# Side-chain swaps in a nanobody against a Chloroflexota carrier domain

The starting design is a 123-residue nanobody modelled against a carrier domain-containing protein from Chloroflexota. All structures and binding effects described here are computed, and none has been measured.

Target sequence: MTAKVIEQFILDDLLLGMRQDPIAPDESLISSGILDSLALLRLITFLEERFGIAIEDHEVMQENFETIARMEAFVAAKQPA

Starting nanobody: QVQLQESGGGLVQAGGSLRLSCTTSGLTLSEVAMSWFRQAPGEEREFVGAILVSTGRIDYADSVKGRFTISRDNAKNTFYLQMNSLKTEDTAVYYCAALLLDRSNGGSISFYWGQGTQVTVSS

Modelled complex:
Amino acid sequence: MTAKVIEQFILDDLLLGMRQDPIAPDESLISSGILDSLALLRLITFLEERFGIAIEDHEVMQENFETIARMEAFVAAKQPA
Amino acid sequence: QVQLQESGGGLVQAGGSLRLSCTTSGLTLSEVAMSWFRQAPGEEREFVGAILVSTGRIDYADSVKGRFTISRDNAKNTFYLQMNSLKTEDTAVYYCAALLLDRSNGGSISFYWGQGTQVTVSS
Repeated sequence: MTAKVIEQFILDDLLLGMRQDPIAPDESLISSGILDSLALLRLITFLEERFGIAIEDHEVMQENFETIARMEAFVAAKQPA
Repeated sequence: QVQLQESGGGLVQAGGSLRLSCTTSGLTLSEVAMSWFRQAPGEEREFVGAILVSTGRIDYADSVKGRFTISRDNAKNTFYLQMNSLKTEDTAVYYCAALLLDRSNGGSISFYWGQGTQVTVSS
């Protein structure tokens, strides 16, 4: 569910219908240019609010945010059990 | 090196207006989202709005849409938060922040924050 929530936010709110095809879980989002810096900022804010997590500045890095699969793993690691 | 300094905070009556400034240095070579956040005592930091410097695209939090406006003066390396129709709920320390994205190194990402400026809205 987390991955689909993230995908839907990217497609609907960040890309605003410019892309209608699904985003593969391993698809590069930052290096590819799909997400600009404003989109990334909004995505971080969305993840904090939607999943009830706090994302520290040093955690905002490619390892955690380059793909939907990485973001899903990051969110799961930050949520209480 | 990136440096951000907020100014313009103060005490204002509900329904009033206030303009915050964020003066920047060191941002000339990166893709940058310039943003405003706020934090009230005992609460988590809240996104207020941001501008993508390269295109001028602006997004606002729903709680401030229609009341707050982001603008910039490129000649002064300053961006502004114009706050109108202020409510007591807007009381917070307001921070400007920069998210720098450098795609040449696989999407290198950096956050920078100012020290904050207090906004107090009295009833």

Residues are numbered sequentially along each chain, without an antibody numbering scheme. The nanobody sits over the target helix that begins at S37. Its CDR1 hydrogen-bonds to that serine, while CDR2 covers target L38 and forms salt bridges with D36 and R42. CDR3 stretches from target I30 across L40 and L41 to V60 and M61, and the framework meets target L41, T45 and D57. Each variant is compared with the working design, the best found up to that point.

## L99H

Binder L99, in CDR3, rests against target S37 and L41. With histidine here, the variant underperforms the starting design by a wide margin in silico. H99 keeps only the L41 contact, and binder I109 loses target M61. A polar ring probably suits this largely nonpolar spot poorly.

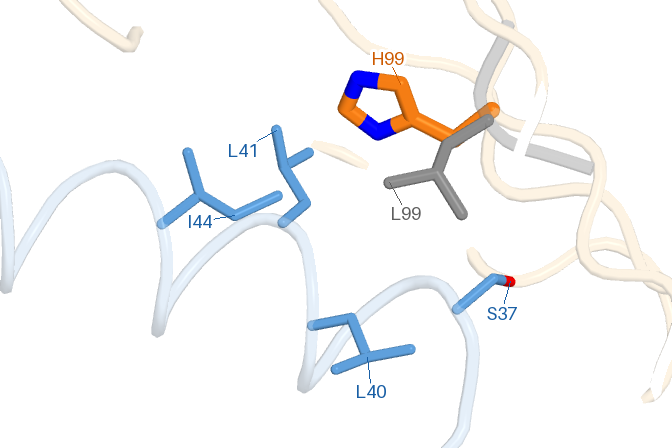
L99H beside target S37, L40, L41 and I44, with the old side chain gray, the new one orange and target residues blue. These views use one predicted model apiece and draw its polar contacts as dashes; only those that persist from model to model count as bonds in the text.

## L99G

Glycine removes the same leucine's side chain, which lies on target S37 and L41. This variant also underperforms badly in silico. No reliable pose emerges, so the explanation that glycine leaves a hydrophobic gap is only an inference.

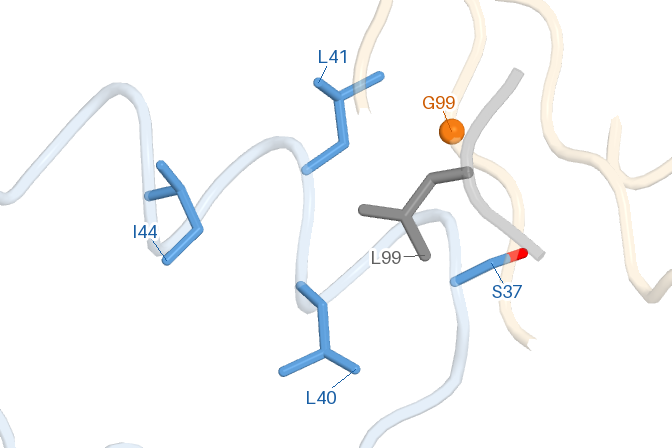
L99G with target S37, L40, L41 and I44.

## E31D/L52P/L101S

Binder E31 (CDR1) touches target D36 and S37, L52 (CDR2) touches D36 and L38, and L101 (CDR3) touches I30, D36 and S37. Swapped together, they yield a variant that heavily underperforms in silico. Its placement on the target is uncertain. Losing both leucines may strip away packing, but no single swap can be blamed.

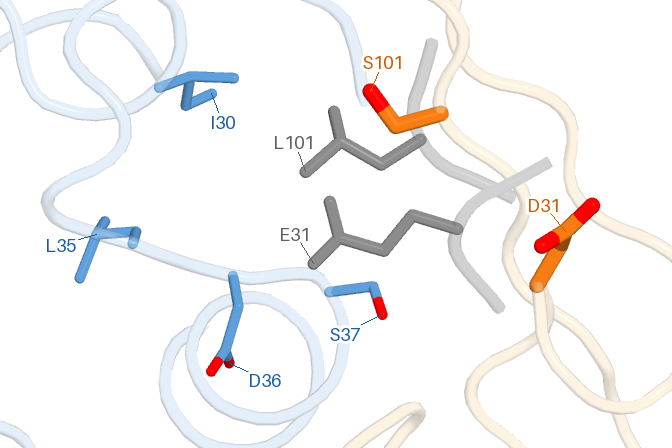
L101S and E31D, laid onto the earlier design's pose, with target I30, L35, D36 and S37.

## E31D

Binder E31 hydrogen-bonds to the backbone of target S37 but holds its negative charge near target D36. Shortened to aspartate, it gives a variant that outperforms the starting design in silico and becomes the working design. D31 adds a hydrogen bond to S37, as does the backbone of binder V32. The shorter side chain seems to ease the clash of like charges and fit the serine better.

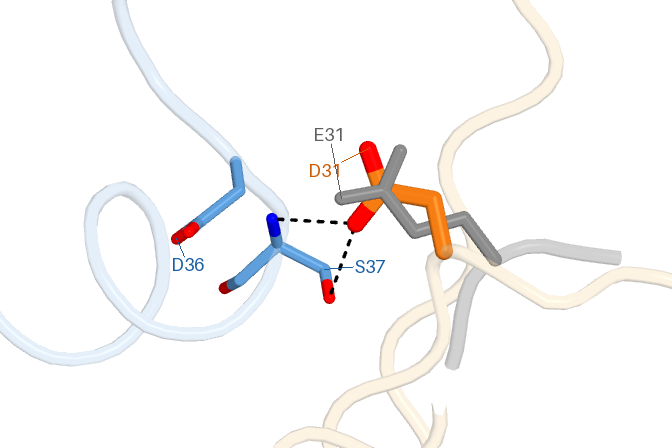
E31D with target D36 and S37.

## G107N

Binder G107, in CDR3, only grazes target Q62. The asparagine variant outperforms the working design in silico and replaces it. N107 lies against target I30 and Q62, and the backbone of binder D31 gains a hydrogen bond to target S37, although D31 and binder L101 pack less on that serine. A side chain here probably covers surface that glycine leaves bare.

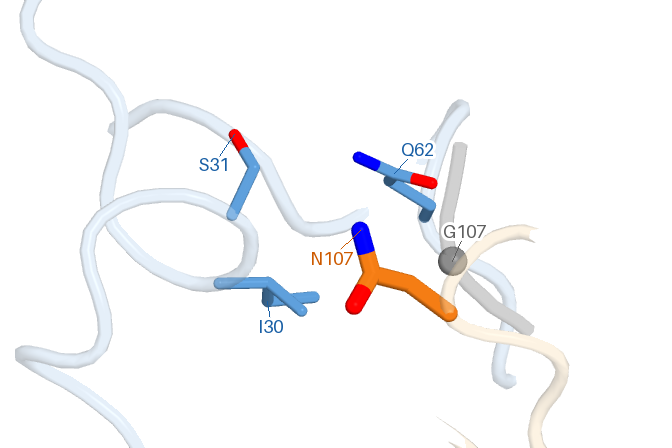
G107N with target I30, S31 and Q62.

## R57K

In CDR2, binder R57 forms a salt bridge with target D36 and leans on L38. Lysine performs about equally in silico and is not adopted. K57 retains L38 but loses the bridge, suggesting that this ion pair contributes little.

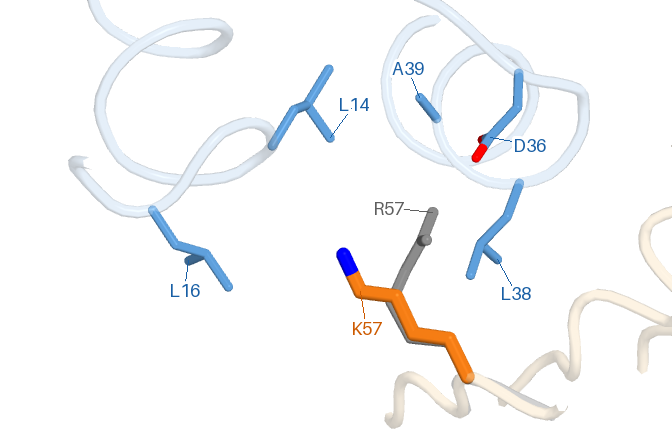
R57K with target L14, L16, D36, L38 and A39.

## S108K/I109L/F111R

Within CDR3, S108 has no stable target contact, I109 covers target L40, V60 and M61, and F111 lies on target D57 and V60. The combined variant outperforms the working design in silico, and all three swaps are carried forward.

R111 keeps V60, forms a salt bridge with target D57 and hydrogen-bonds to the backbone of target I55. L109 preserves the isoleucine's contacts, K108 finds no steady partner, and binder L99 shifts from target S37 to L40. Pairing a positive charge with the aspartate is a plausible source of the gain, but no variant isolates it.

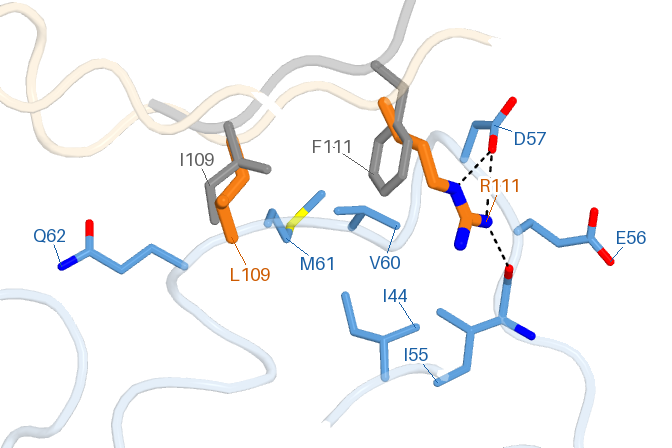
I109L and F111R with target I44, I55, E56, D57, V60, M61 and Q62.

## L99P

Binder L99 now spans target L40 and L41. Proline in its place underperforms sharply in silico. P99 touches only L41; its ring probably lacks leucine's reach and may also constrain the start of CDR3.

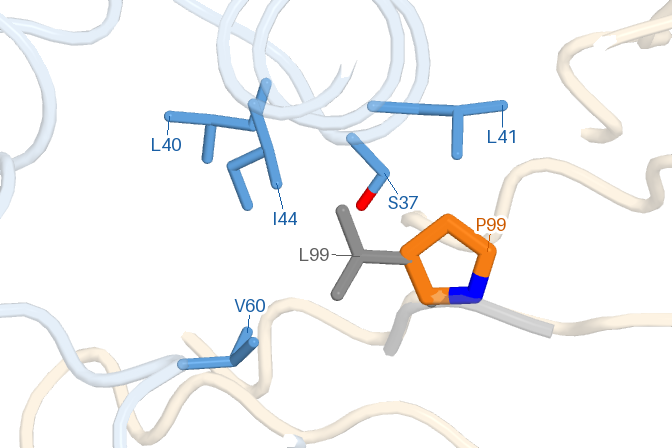
L99P with target S37, L40, L41, I44 and V60.

## L52I/L101F/G106N

Binder L52 contacts target D36 and L38, L101 contacts target I30, and G106 brushes target Q62. In silico, the variant greatly underperforms the working design. I52 and N106 keep the old contacts and F101 adds target S37, while binder D31 loses its backbone hydrogen bond to S37 and binder F47 leaves target R42. These modest changes do not explain so large a drop.

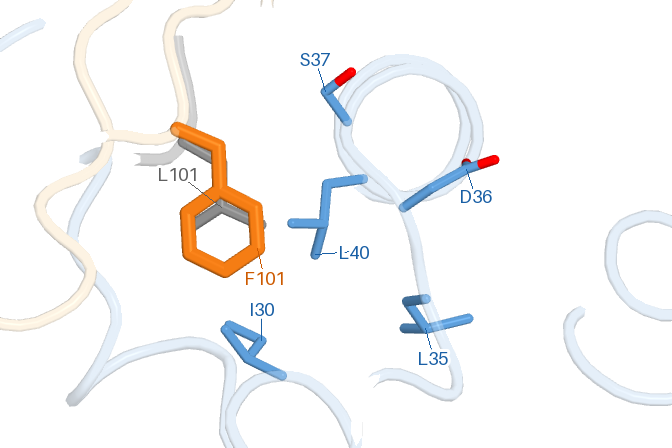
L101F with target I30, L35, D36, S37 and L40.

## L109W

Binder L109 occupies the hydrophobic patch formed by target L40, V60 and M61. The tryptophan variant underperforms in silico. W109 loses M61 but reaches target S37, L41, I44 and D57, with hydrogen bonds to the S37 and V60 backbones. Meanwhile, the backbones of binder D31 and V32 lose their bonds to S37. The bulky ring appears to win its contacts by disturbing CDR1.

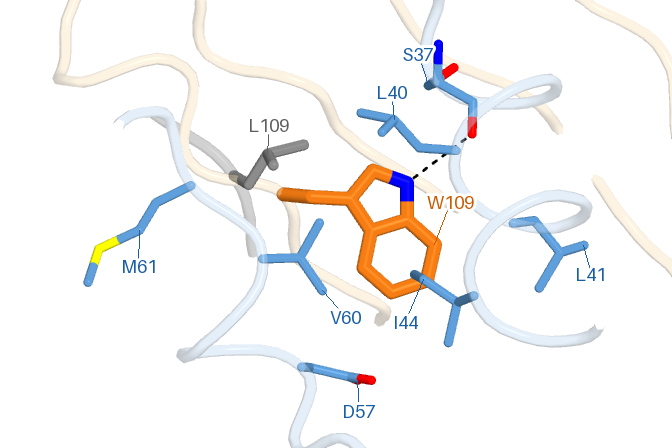
L109W with target S37, L40, L41, I44, D57, V60 and M61.

## L101I

Binder L101 touches only target I30. Isoleucine roughly matches it in silico, so leucine stays. I101 adds target D36, S37 and L40, but binder N107 trades target I30 and Q62 for S31, and binder D31 loses its backbone bond to S37. The gains and losses may cancel.

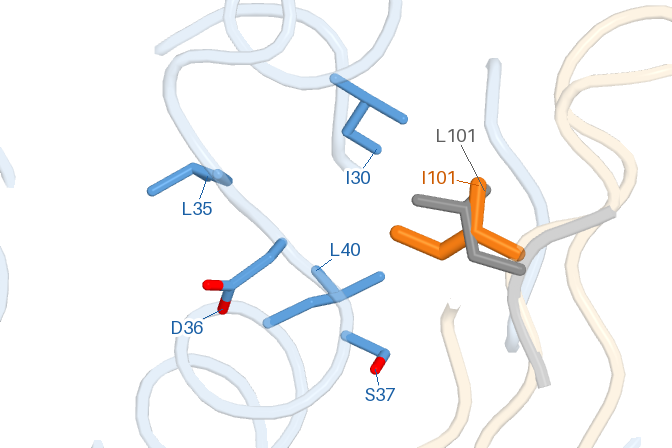
L101I with target I30, L35, D36, S37 and L40.

## S35K/L52N/D59Y

Binder S35 sits against target L41, L52 covers target D36 and L38, and D59 forms a salt bridge with target R42. The variant carrying these swaps underperforms severely in silico.

N52 hydrogen-bonds to target D36 and S37, but Y59 cannot keep the bridge, and K35 brings a charge against L41. Binder F37 and F47 lose target L41 and R42, respectively, and binder D31 sits close to the like charge of D36. Several of these changes could be costly, and their effects cannot be separated.

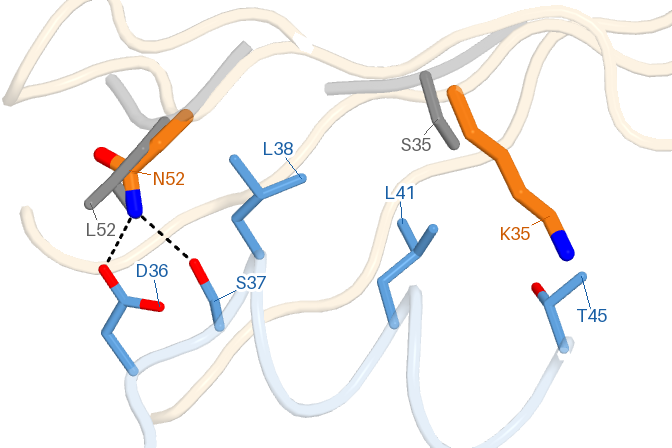
L52N and S35K with target D36, S37, L38, L41 and T45.

## N107D

Binder N107 lies against target I30 and Q62. Aspartate leaves performance essentially unchanged in silico and is not kept. D107 holds I30 but loses Q62, and binder D31 loses its backbone bond to target S37. Neither lost contact seems essential.

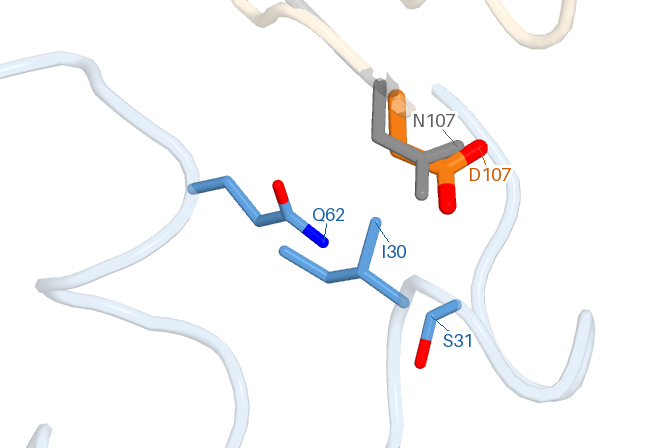
N107D with target I30, S31 and Q62.

## V32T

Binder V32, in CDR1, hydrogen-bonds to target S37 through its backbone. The threonine variant is level with the working design in silico, and valine remains. T32 makes the same bond, as expected for a similarly shaped residue acting through its main chain.

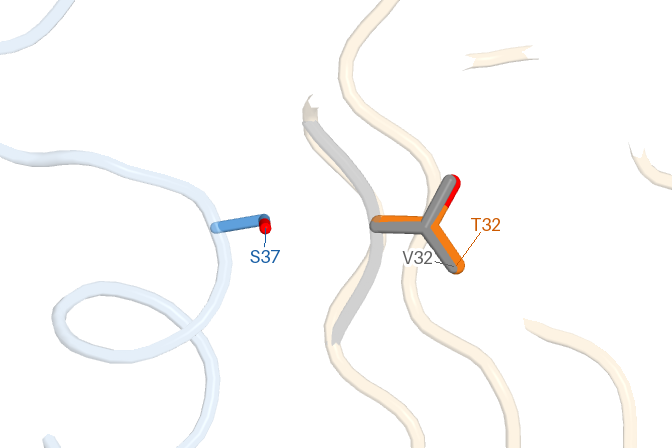
V32T with target S37.

## R57H/L99I/L109R

Binder R57 meets target D36 and L38, L99 spans target L40 and L41, and L109 covers target L40, V60 and M61. Here the variant underperforms by a large margin in silico.

H57 loses the D36 bridge and scarcely reaches L38. I99 and R109 both lose L40, and R109 also gives up M61 while forming a salt bridge with target D57. The backbones of binder D31 and V32 lose their bonds to target S37. Disrupted hydrophobic packing is a likely cause, though each swap's share is unknown.

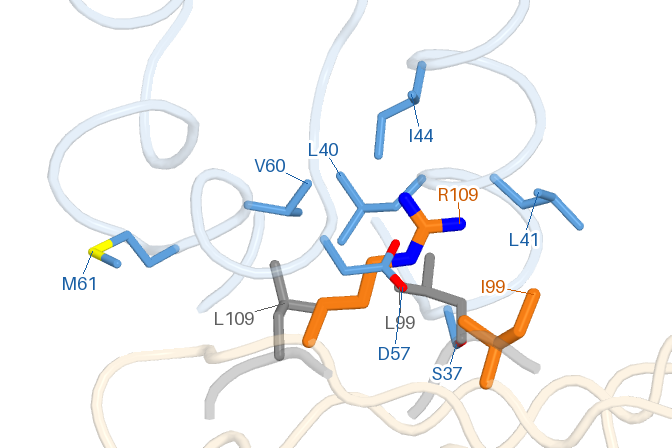
L109R and L99I with target S37, L40, L41, I44, D57, V60 and M61.

## R57K in the current working design

Binder R57 still pairs with target D36 and rests on L38. Lysine again makes no clear difference in silico, and arginine is retained. K57 keeps only L38, reinforcing the inference that the bridge is dispensable.

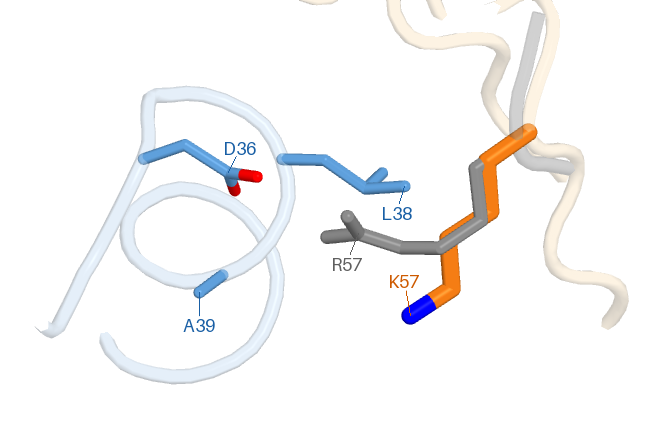
R57K with target D36, L38 and A39.

## N107Y

Tyrosine replaces binder N107, which touches target I30 and Q62. The result is on a par with the working design in silico and is not adopted. Y107 keeps both contacts and hydrogen-bonds to the backbone of target S31, while binder D31 loses its backbone bond to target S37. Asparagine, aspartate and tyrosine all reach I30, which may matter more than their differing chemistry.

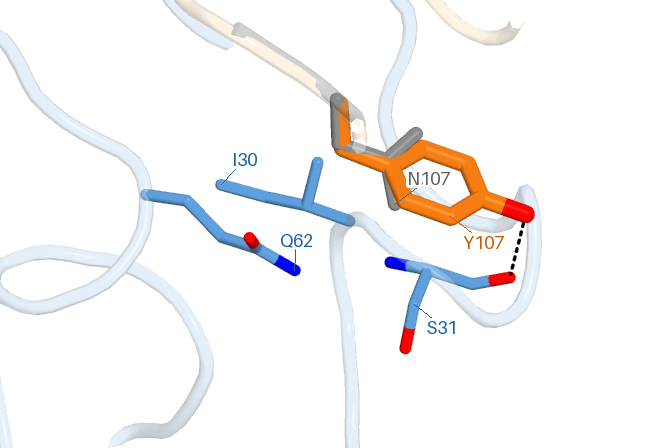
N107Y with target I30, S31 and Q62.

## The resulting design and what the target favors

The best design overall carries E31D/G107N/S108K/I109L/F111R. It far outperforms the start in silico, and its interface is predicted with confidence.

Final nanobody: QVQLQESGGGLVQAGGSLRLSCTTSGLTLSDVAMSWFRQAPGEEREFVGAILVSTGRIDYADSVKGRFTISRDNAKNTFYLQMNSLKTEDTAVYYCAALLLDRSNGNKLSRYWGQGTQVTVSS

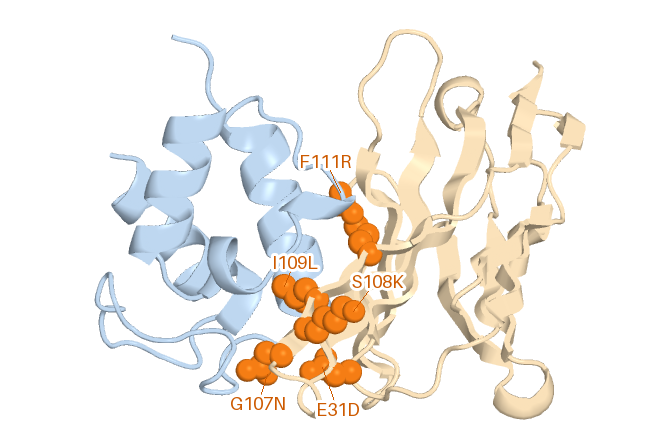
The final complex, with the target pale blue, the binder pale orange and side chains that differ from the start shown as orange spheres.

The predictions favor a hydrophobic center: leucine at binder position 99 against target L40 and L41, and a medium-sized aliphatic residue at 109 over target L40, V60 and M61. Beside it, they favor aspartate over glutamate at binder 31, with the CDR1 backbone bonding to target S37. Binder 107 benefits from a side chain that reaches target I30. Arginine at 111 complements target D57, and binder L52 and D59 suit target L38 and R42, although the evidence for these comes only from combined swaps.

There is room for lysine at binder 57, threonine at 32 and isoleucine at 101. The predictions argue against histidine, glycine or proline at 99, against tryptophan at 109 and, less certainly, against burying a charge near target L40 and L41. They also discourage adding contacts at the expense of the hydrophobic center or CDR1's hold on target S37.